# Side-chain changes in a minibinder against a methyltransferase DNA-binding domain

The starting design is an 86-residue helical minibinder that lays its second and third helices against its target, a methylated-DNA-[protein]-cysteine S-methyltransferase DNA binding domain-containing protein from the Parcubacteria group.

Target: MEKERSGFFRRVYSVAKGIPEGKVMTYGQIASVLGTRDARKVGWALHGNTDLKIPCHRVVNKNGGVALNYAFSGGWREQKRRLLKEGVRFINETHVDLEKHLWHRN

Starting design: NEELEEIFRQMEELLAELGEMVDNYNPEEPDEDVDRRAMRRFNRIMRLKHRYIRIAEELGDEEGIRRVQRLMRRFMERMEQLAELM

Computed backbone of the complex, before any changes:
């Protein structure tokens, strides 16, 4: 696969693969790791992901909110289901307890 | 199936529209509205894909499922191209 065509999305997936079970990162954190301020493009990669091996369910918005357009069938409820299975706590119907679950790479 | 073909046609139209956006994007004249327009099309094609797959599974149309997955790979390639230009 040519470096230019798959470079950014591949790098997003690589960062996401490092998120431990039971932890989350935000779109902005991933953007920062990759040297960009554009968290929207991180969202494009993760929402379009078709590979179940990539734990895109572990990425949430800056307030801990799950994605309305989560890539897999079931939408945000499926994302929540996967996070709950991993022991991730929610502070309301759609928001993860970031105090307990936010992952800092390093 | 008439419904599946109509859904696929709409998905093809979205892919073509995204391709036009990518082909016409000038990174030396940034257009702040382009990411919003691309996201709108992404949301639409995702809804169409889910609907298509639901119907195709009900009908046992495995070839149709592979067909729409191929189209989605092309769509995501275009999204990545746009992201790299912006």
């Amino acid at each position: 696969m040519e470096k230019e065509r798959s470079g950014f999305f591949r790098r997003v997936y690589s960062v996401a693969k490092g998120i431990p079970e039971g932890k989350v990162m935000t779109y902005g954190q991933i953007a920062s790791v990759l040297g960009t301020r554009d968290a929207r493009k991180v969202g494009w990669a993760l929402h379009g992901n078709t590979d179940l091996k990539i734990p895109c369910h572990r990425v949430v918005n800056k307030n801990g909110g799950v994605a309305l357009n989560y890539a897999f069938s079931g939408g945000w409820r499926e994302q929540k289901r996967r996070l709950l299975k991993e022991g991730v706590r929610f502070i309301n119907e759609t928001h993860v307890d970031l105090e307990k679950h936010l992952w800092h790479r390093n | 199936n008439e419904e599946l073909e109509e859904i696929f046609r709409q998905m093809e139209e979205l892919l073509a529209e995204l391709g036009e956006m990518v082909d016409n994007y000038n990174p030396e004249e940034p257009d702040e509205d382009v990411d919003r327009r691309a996201m709108r099309r992404f949301n639409r094609i995702m809804r169409l894909k889910h609907r298509y797959i639901r119907i195709a599974e009900e009908l046992g149309d495995e070839e149709g499922i592979r067909r729409v997955q191929r189209l989605m790979r092309r769509f995501m390639e275009r999204m990545e191209q746009l992201a790299e230009l912006m």

The target's W44 lies at the center of the interface, surrounded by binder residues A38, M39, M79, L82 and A83. On binder helix 2, D35 forms a salt bridge with target R40, and F42 covers target H47 and G48. On helix 3, E80 hydrogen-bonds to the backbone of target F9.

All structures and outcomes here are computed rather than measured, with each effect judged by comparing predicted interfaces. Each step changes the incumbent, the best design so far.

## 1. E77Y and A83W

Together, E77Y and A83W are predicted to be deleterious, so the starting design stays. Binder E77 has no stable contact, whereas A83 fits against target K41 and W44 and makes a backbone hydrogen bond to K41. The variant cannot be placed reliably. Tryptophan plausibly overfills the alanine's space, although neither change is tested alone.

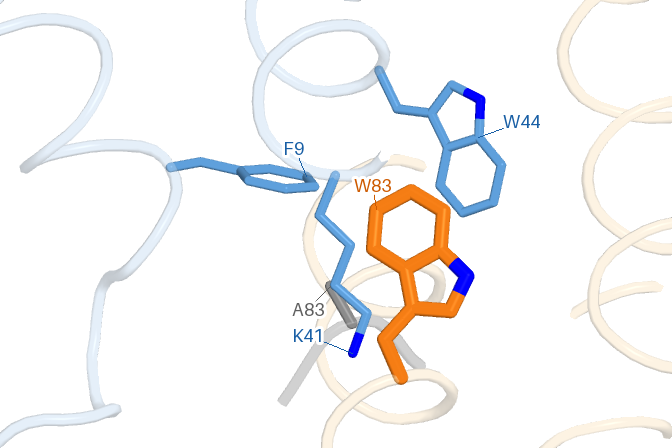
A83W beside target F9, K41 and W44, with the old side chain gray, the new one orange and target residues blue. Dashes in these pictures mark polar contacts in a single prediction; some don't hold up in repeat predictions, and the text doesn't count them.

## 2. M39S and K49Y

M39S with K49Y is predicted to be strongly beneficial, and both are carried forward. Binder M39 rests on target W44, while the smaller serine hydrogen-bonds to it. Binder position 49 trades a glancing contact with target A71 for one with T50. Binder F42, M46 and E80 gain packing on target W44, G48 and G7, respectively, as L82 leaves W44. The helices may settle better, but the credit cannot be divided between the changes.

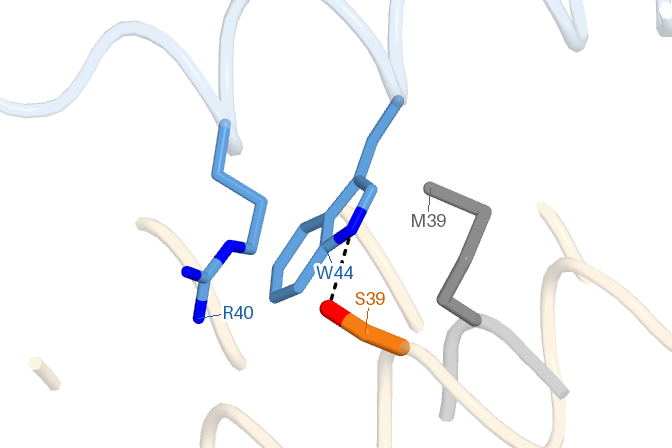
M39S with target R40 and W44.

## 3. A83E

The prediction for A83E is strongly deleterious, and the incumbent stands. Glutamate gains a salt bridge to target K41 but loses alanine's backbone hydrogen bond and its packing on target W44. Binder A38 and S39 also lose W44, and D35 stops packing against target R40. A larger, charged residue here seems to disturb more than one ion pair can repay.

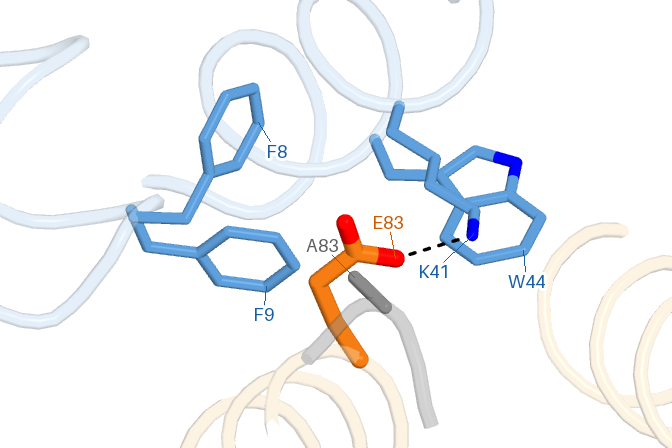
A83E among target F8, F9, K41 and W44.

## 4. D35R and M76N

D35R plus M76N is predicted to be deleterious and is dropped. Binder D35 pairs with target R40; arginine pairs with target D38 instead, but brings its positive charge close to R40, which gains a bridge to binder E32. At binder position 76, packing on target F9 and G48 gives way to a hydrogen bond with the G48 backbone. Repulsion, lost nonpolar contact or both could be responsible.

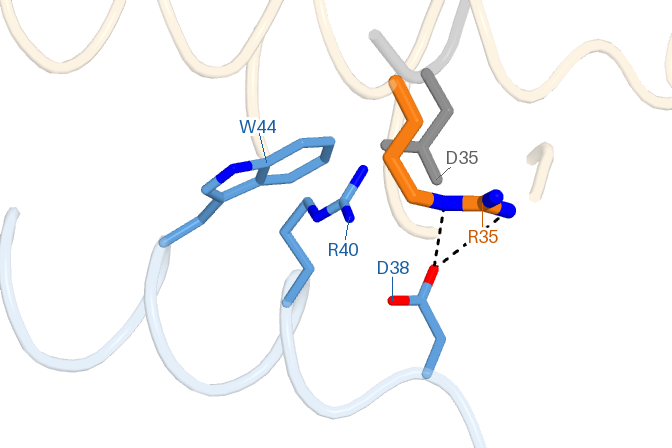
D35R near target D38, R40 and W44.

## 5. E57W and E80L

A strongly deleterious effect is predicted for E57W with E80L, and neither is kept. Binder E57 has no consistent partner. E80, however, lies against target G7 and F9 and hydrogen-bonds to the backbone of F8 and F9. These two begin a helix, where exposed amide groups suit a carboxylate. Leucine cannot accept such bonds, which may explain why no dependable binding arrangement emerges.

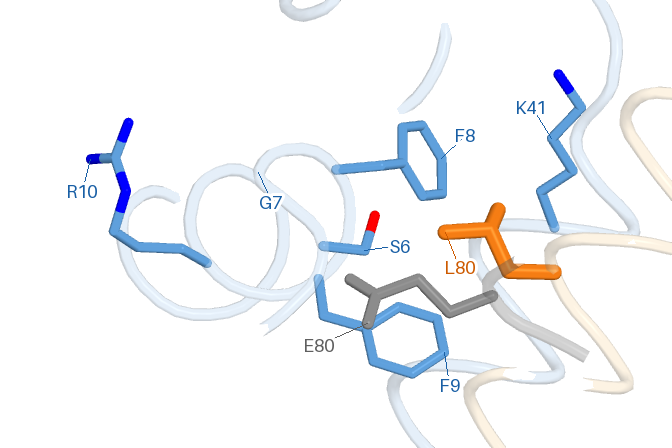
E80L beside target S6 through R10 and K41.

## 6. N43S and Y49N

N43S and Y49N are predicted to be neutral together, leaving the incumbent in place. Binder position 43 makes no lasting contact in either form, and N49 gives up tyrosine's light touch on target T50. Binder M46, E80 and M86 lose packing on target G48, G7 and W44, respectively, so these contacts appear dispensable here.

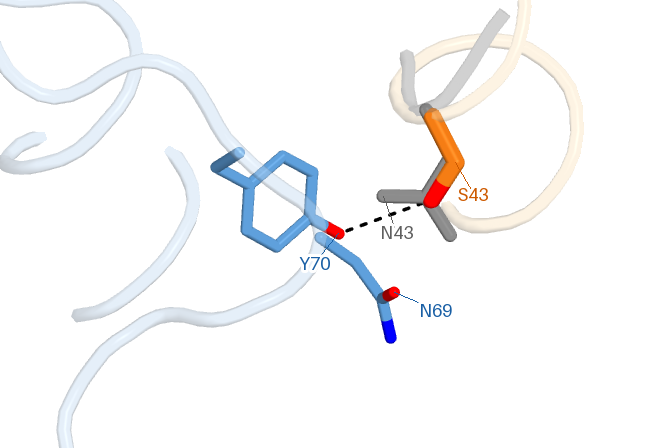
N43S with target N69 and Y70.

## 7. M79Q and E80F

Combining M79Q with E80F is predicted to be strongly deleterious, so both are discarded. Binder M79 sits against target F9 and W44, an aromatic surface that should suit polar glutamine less well. Phenylalanine, meanwhile, lacks the oxygens through which binder E80 holds the target backbone. The variant's placement is uncertain, and either change could be the cause.

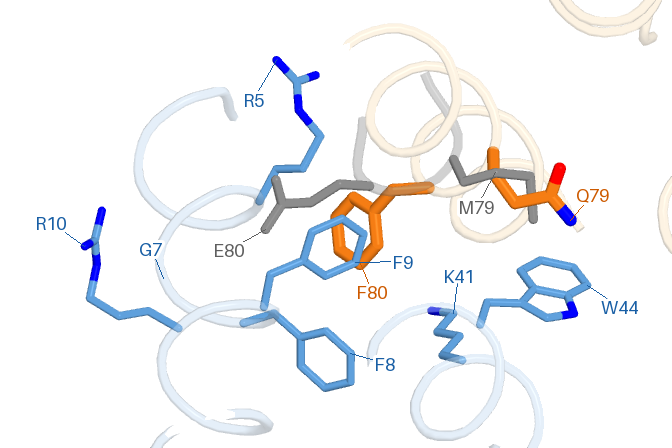
E80F and M79Q with target residues including F8, F9 and W44.

## 8. N43S

On its own, N43S is predicted to be neutral and is not adopted. The binder's asparagine has no stable contact, and serine only grazes target Y70. This suggests that step 6 combines two changes of little effect, rather than two that cancel.

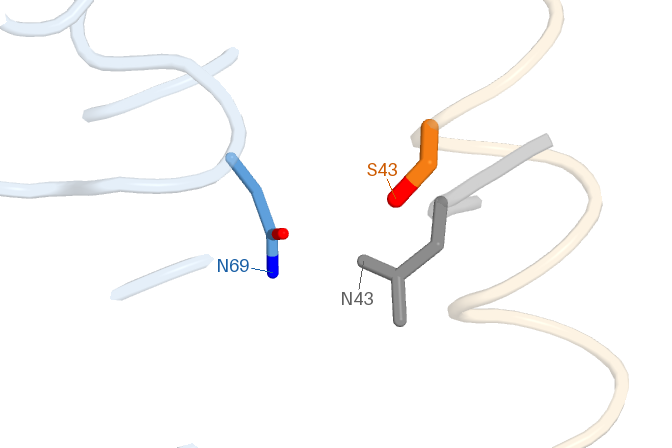
N43S next to target N69.

## 9. N43T and E80T

For N43T with E80T, the predicted effect is strongly deleterious, and the incumbent remains. No reliable complex is obtained. Since binder position 43 tolerates serine, suspicion falls on position 80. Threonine can form hydrogen bonds, but it is uncharged and probably too short to reach the backbone of target F8 and F9.

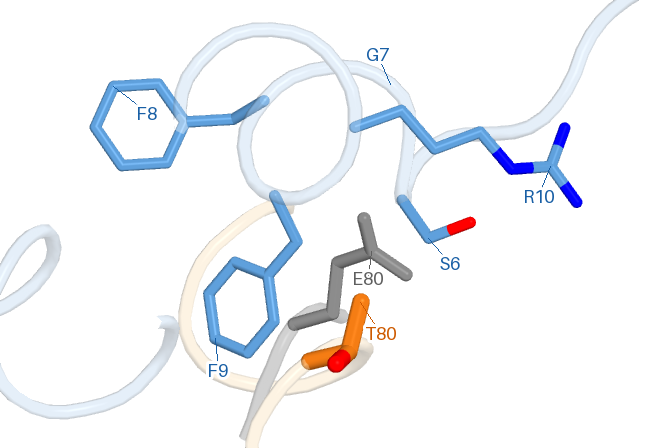
E80T alongside target S6 through R10.

## 10. M79V and E84Q

M79V and E84Q are jointly predicted to be strongly deleterious and are set aside. Valine keeps methionine's contact with target W44 but no longer reaches F9. Binder E84 hydrogen-bonds to the backbone of target F8, whereas glutamine merely brushes G7 and F8. Binder S39 also loses its bond to W44, and E80 its packing on G7. Both changes loosen contact with the same target helix end, so either may contribute.

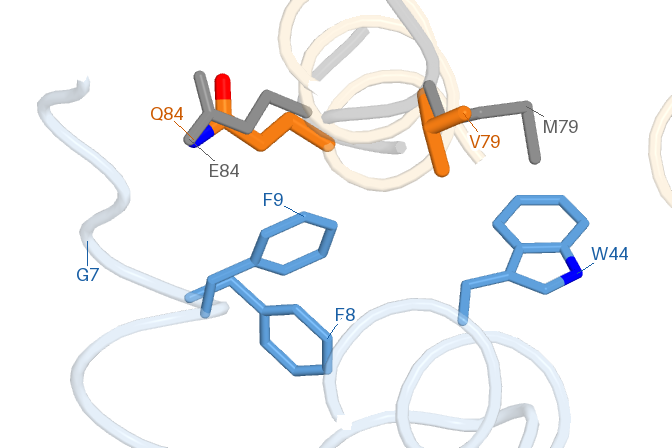
M79V and E84Q with target G7, F8, F9 and W44.

## 11. E80W and E84T

Pairing E80W with E84T is predicted to be strongly deleterious, and the incumbent holds. Both binder carboxylates that engage the target backbone around F8 and F9 disappear, and the binder finds no well-defined position. Every variant lacking E80 shares this fate, which points to an anchoring role, although each carries a second change.

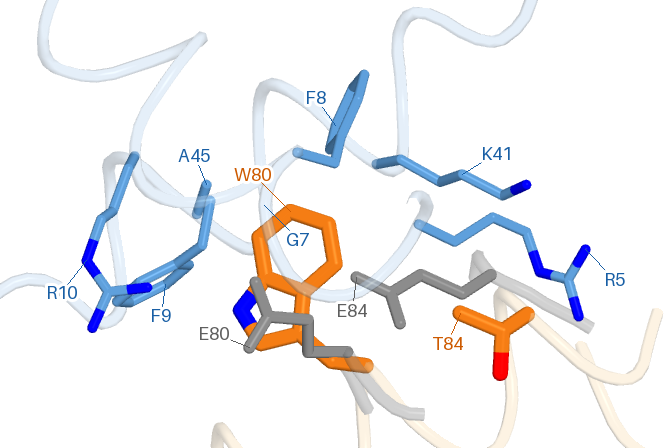
E80W and E84T with target residues including G7, F8, F9 and K41.

## 12. E57D

E57D comes out neutral in the prediction, so E57 stays. The change shortens the binder side chain while preserving its charge. Neither version engages the target steadily, leaving little to gain or lose.

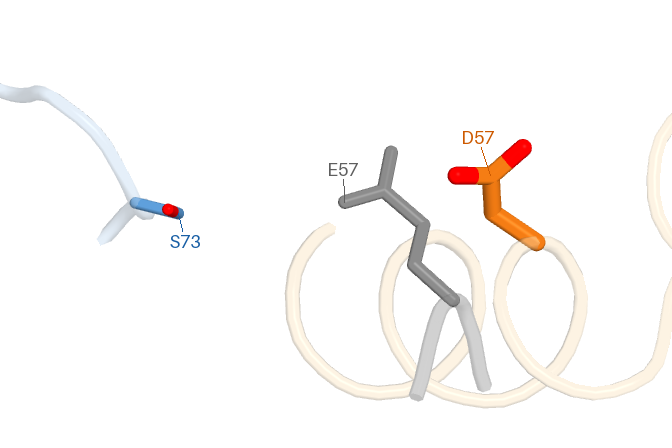
E57D with target S73.

## 13. F42L

F42L is predicted to be beneficial and enters the incumbent. Phenylalanine contacts target W44, H47 and G48, while leucine keeps only W44 and H47. Binder L82 regains W44 as M86 loses it. The contacts alone do not explain the gain, though a smaller hydrophobic residue may fit this helix surface more comfortably.

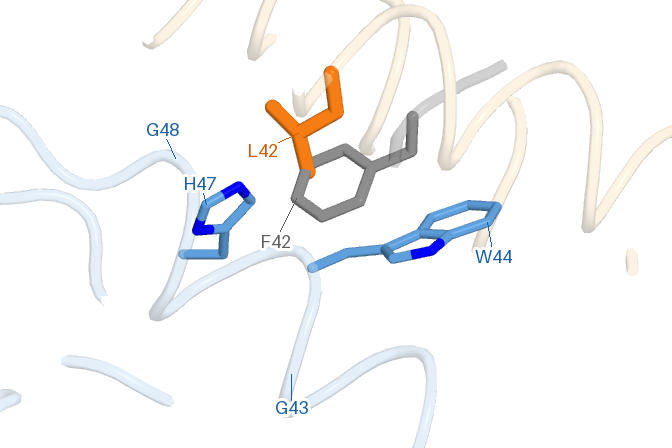
F42L against target G43, W44, H47 and G48.

## 14. S39M

Restoring methionine through S39M is predicted to be neutral, and serine is retained. The hydrogen bond to target W44 disappears, methionine skims target N69, and binder M86 returns to W44. With L42 present, the bond appears unnecessary, a caution against crediting it alone for step 2.

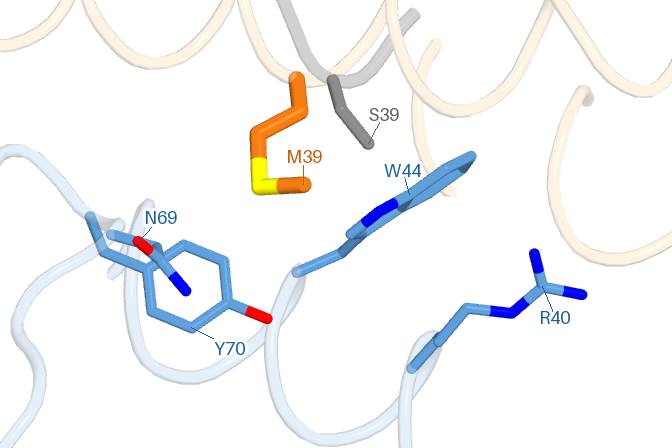
S39M near target R40, W44, N69 and Y70.

## 15. S39D and M72H

A beneficial effect is predicted for S39D with M72H, making this variant the incumbent. Aspartate preserves serine's hydrogen bond to target W44. Binder M72 only grazes target G48 and T50, whereas histidine hydrogen-bonds to the G48 backbone and rests against T50. These new contacts offer a plausible explanation, but aspartate's charge may also help near target R40 and K41, and the changes are not separated.

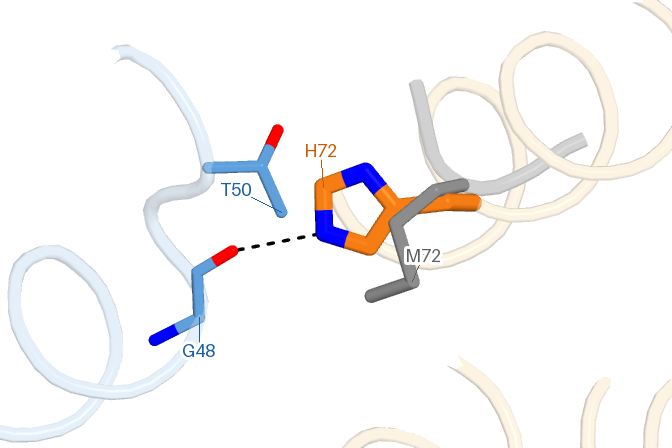
M72H with target G48 and T50.

## 16. Y49E

Y49E is predicted to be deleterious, so tyrosine stays. In this incumbent, binder Y49 lies against target T50. Glutamate loses that contact and the binder shifts: its M46 and H72 lose their respective packing and hydrogen bond to target G48, and D35 loses a salt bridge to target K41. New contacts, including a bridge from binder D39 to target R40, do not compensate. Because asparagine is tolerated in step 6, the cause may be the negative charge, or a greater reliance on tyrosine in this incumbent.

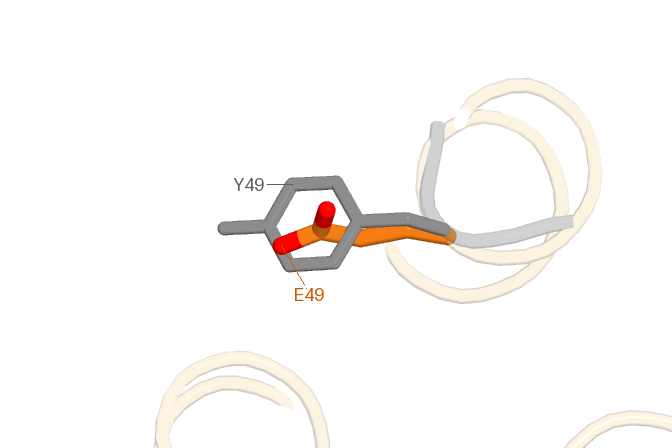
Y49E, with the old binder laid onto the new pose and no target residue close enough to draw.

## 17. H50Y

The predicted effect of H50Y is neutral, and the incumbent is unchanged. Binder H50 contacts target F72, and tyrosine extends across A71, F72 and S73. Covering more of this target loop brings no evident advantage.

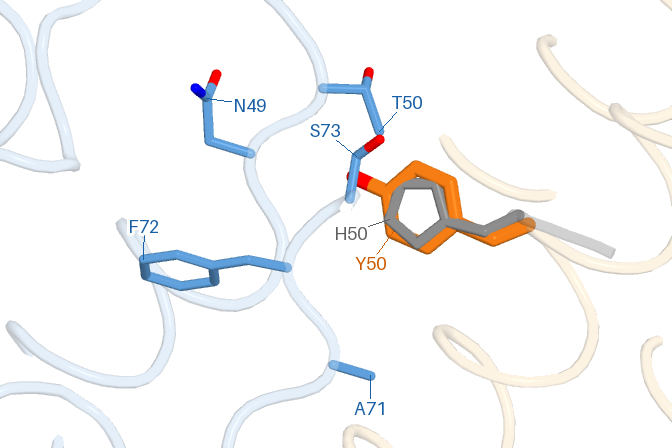
H50Y beside target N49, T50, A71, F72 and S73.

## The final design and what the target favors

The best design is the one from step 15, which differs from the start by M39D, F42L, K49Y and M72H. It is predicted to be far better than the start, with a confidently modelled interface.

Final design: NEELEEIFRQMEELLAELGEMVDNYNPEEPDEDVDRRADRRLNRIMRLYHRYIRIAEELGDEEGIRRVQRLHRRFMERMEQLAELM

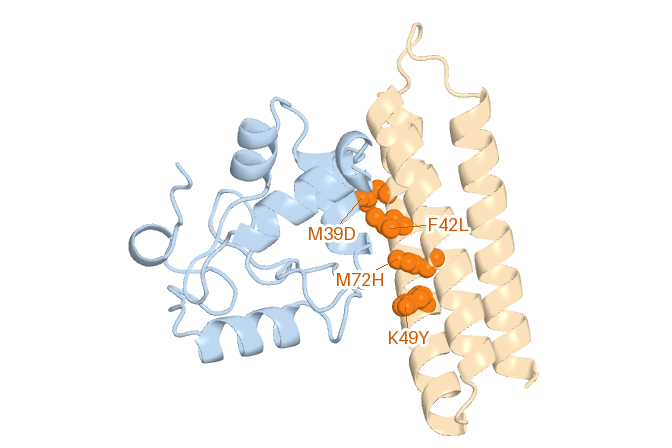
The final complex, with the target pale blue, the binder pale orange and side chains that differ from the start as orange spheres.

The predictions favor a binder that surrounds target W44 and grips the helix beginning at target F8 and F9. Around W44, they favor compact nonpolar residues at binder positions 38, 42 and 83, with leucine preferred to phenylalanine at 42, and a long hydrophobic M79 that also reaches F9. Binder position 39 can offer W44 a hydrogen-bond acceptor, though methionine is tolerated. At the helix start, binder E80 and E84 supply carboxylates to the target backbone, with E80 the better supported.

Toward the edges, the favored design sets binder D35 by target R40 and K41, M76 on target F9 and G48, H72 against target G48 and T50, and Y49 on T50. Binder positions 43, 50 and 57 tolerate the single changes tried.

The predictions argue against glutamate at binder position 83 or 49. From paired changes, they also discourage bulk at 83, replacing E80 or E84, reversing the charge at 35, and shorter or more polar residues at 76 and 79.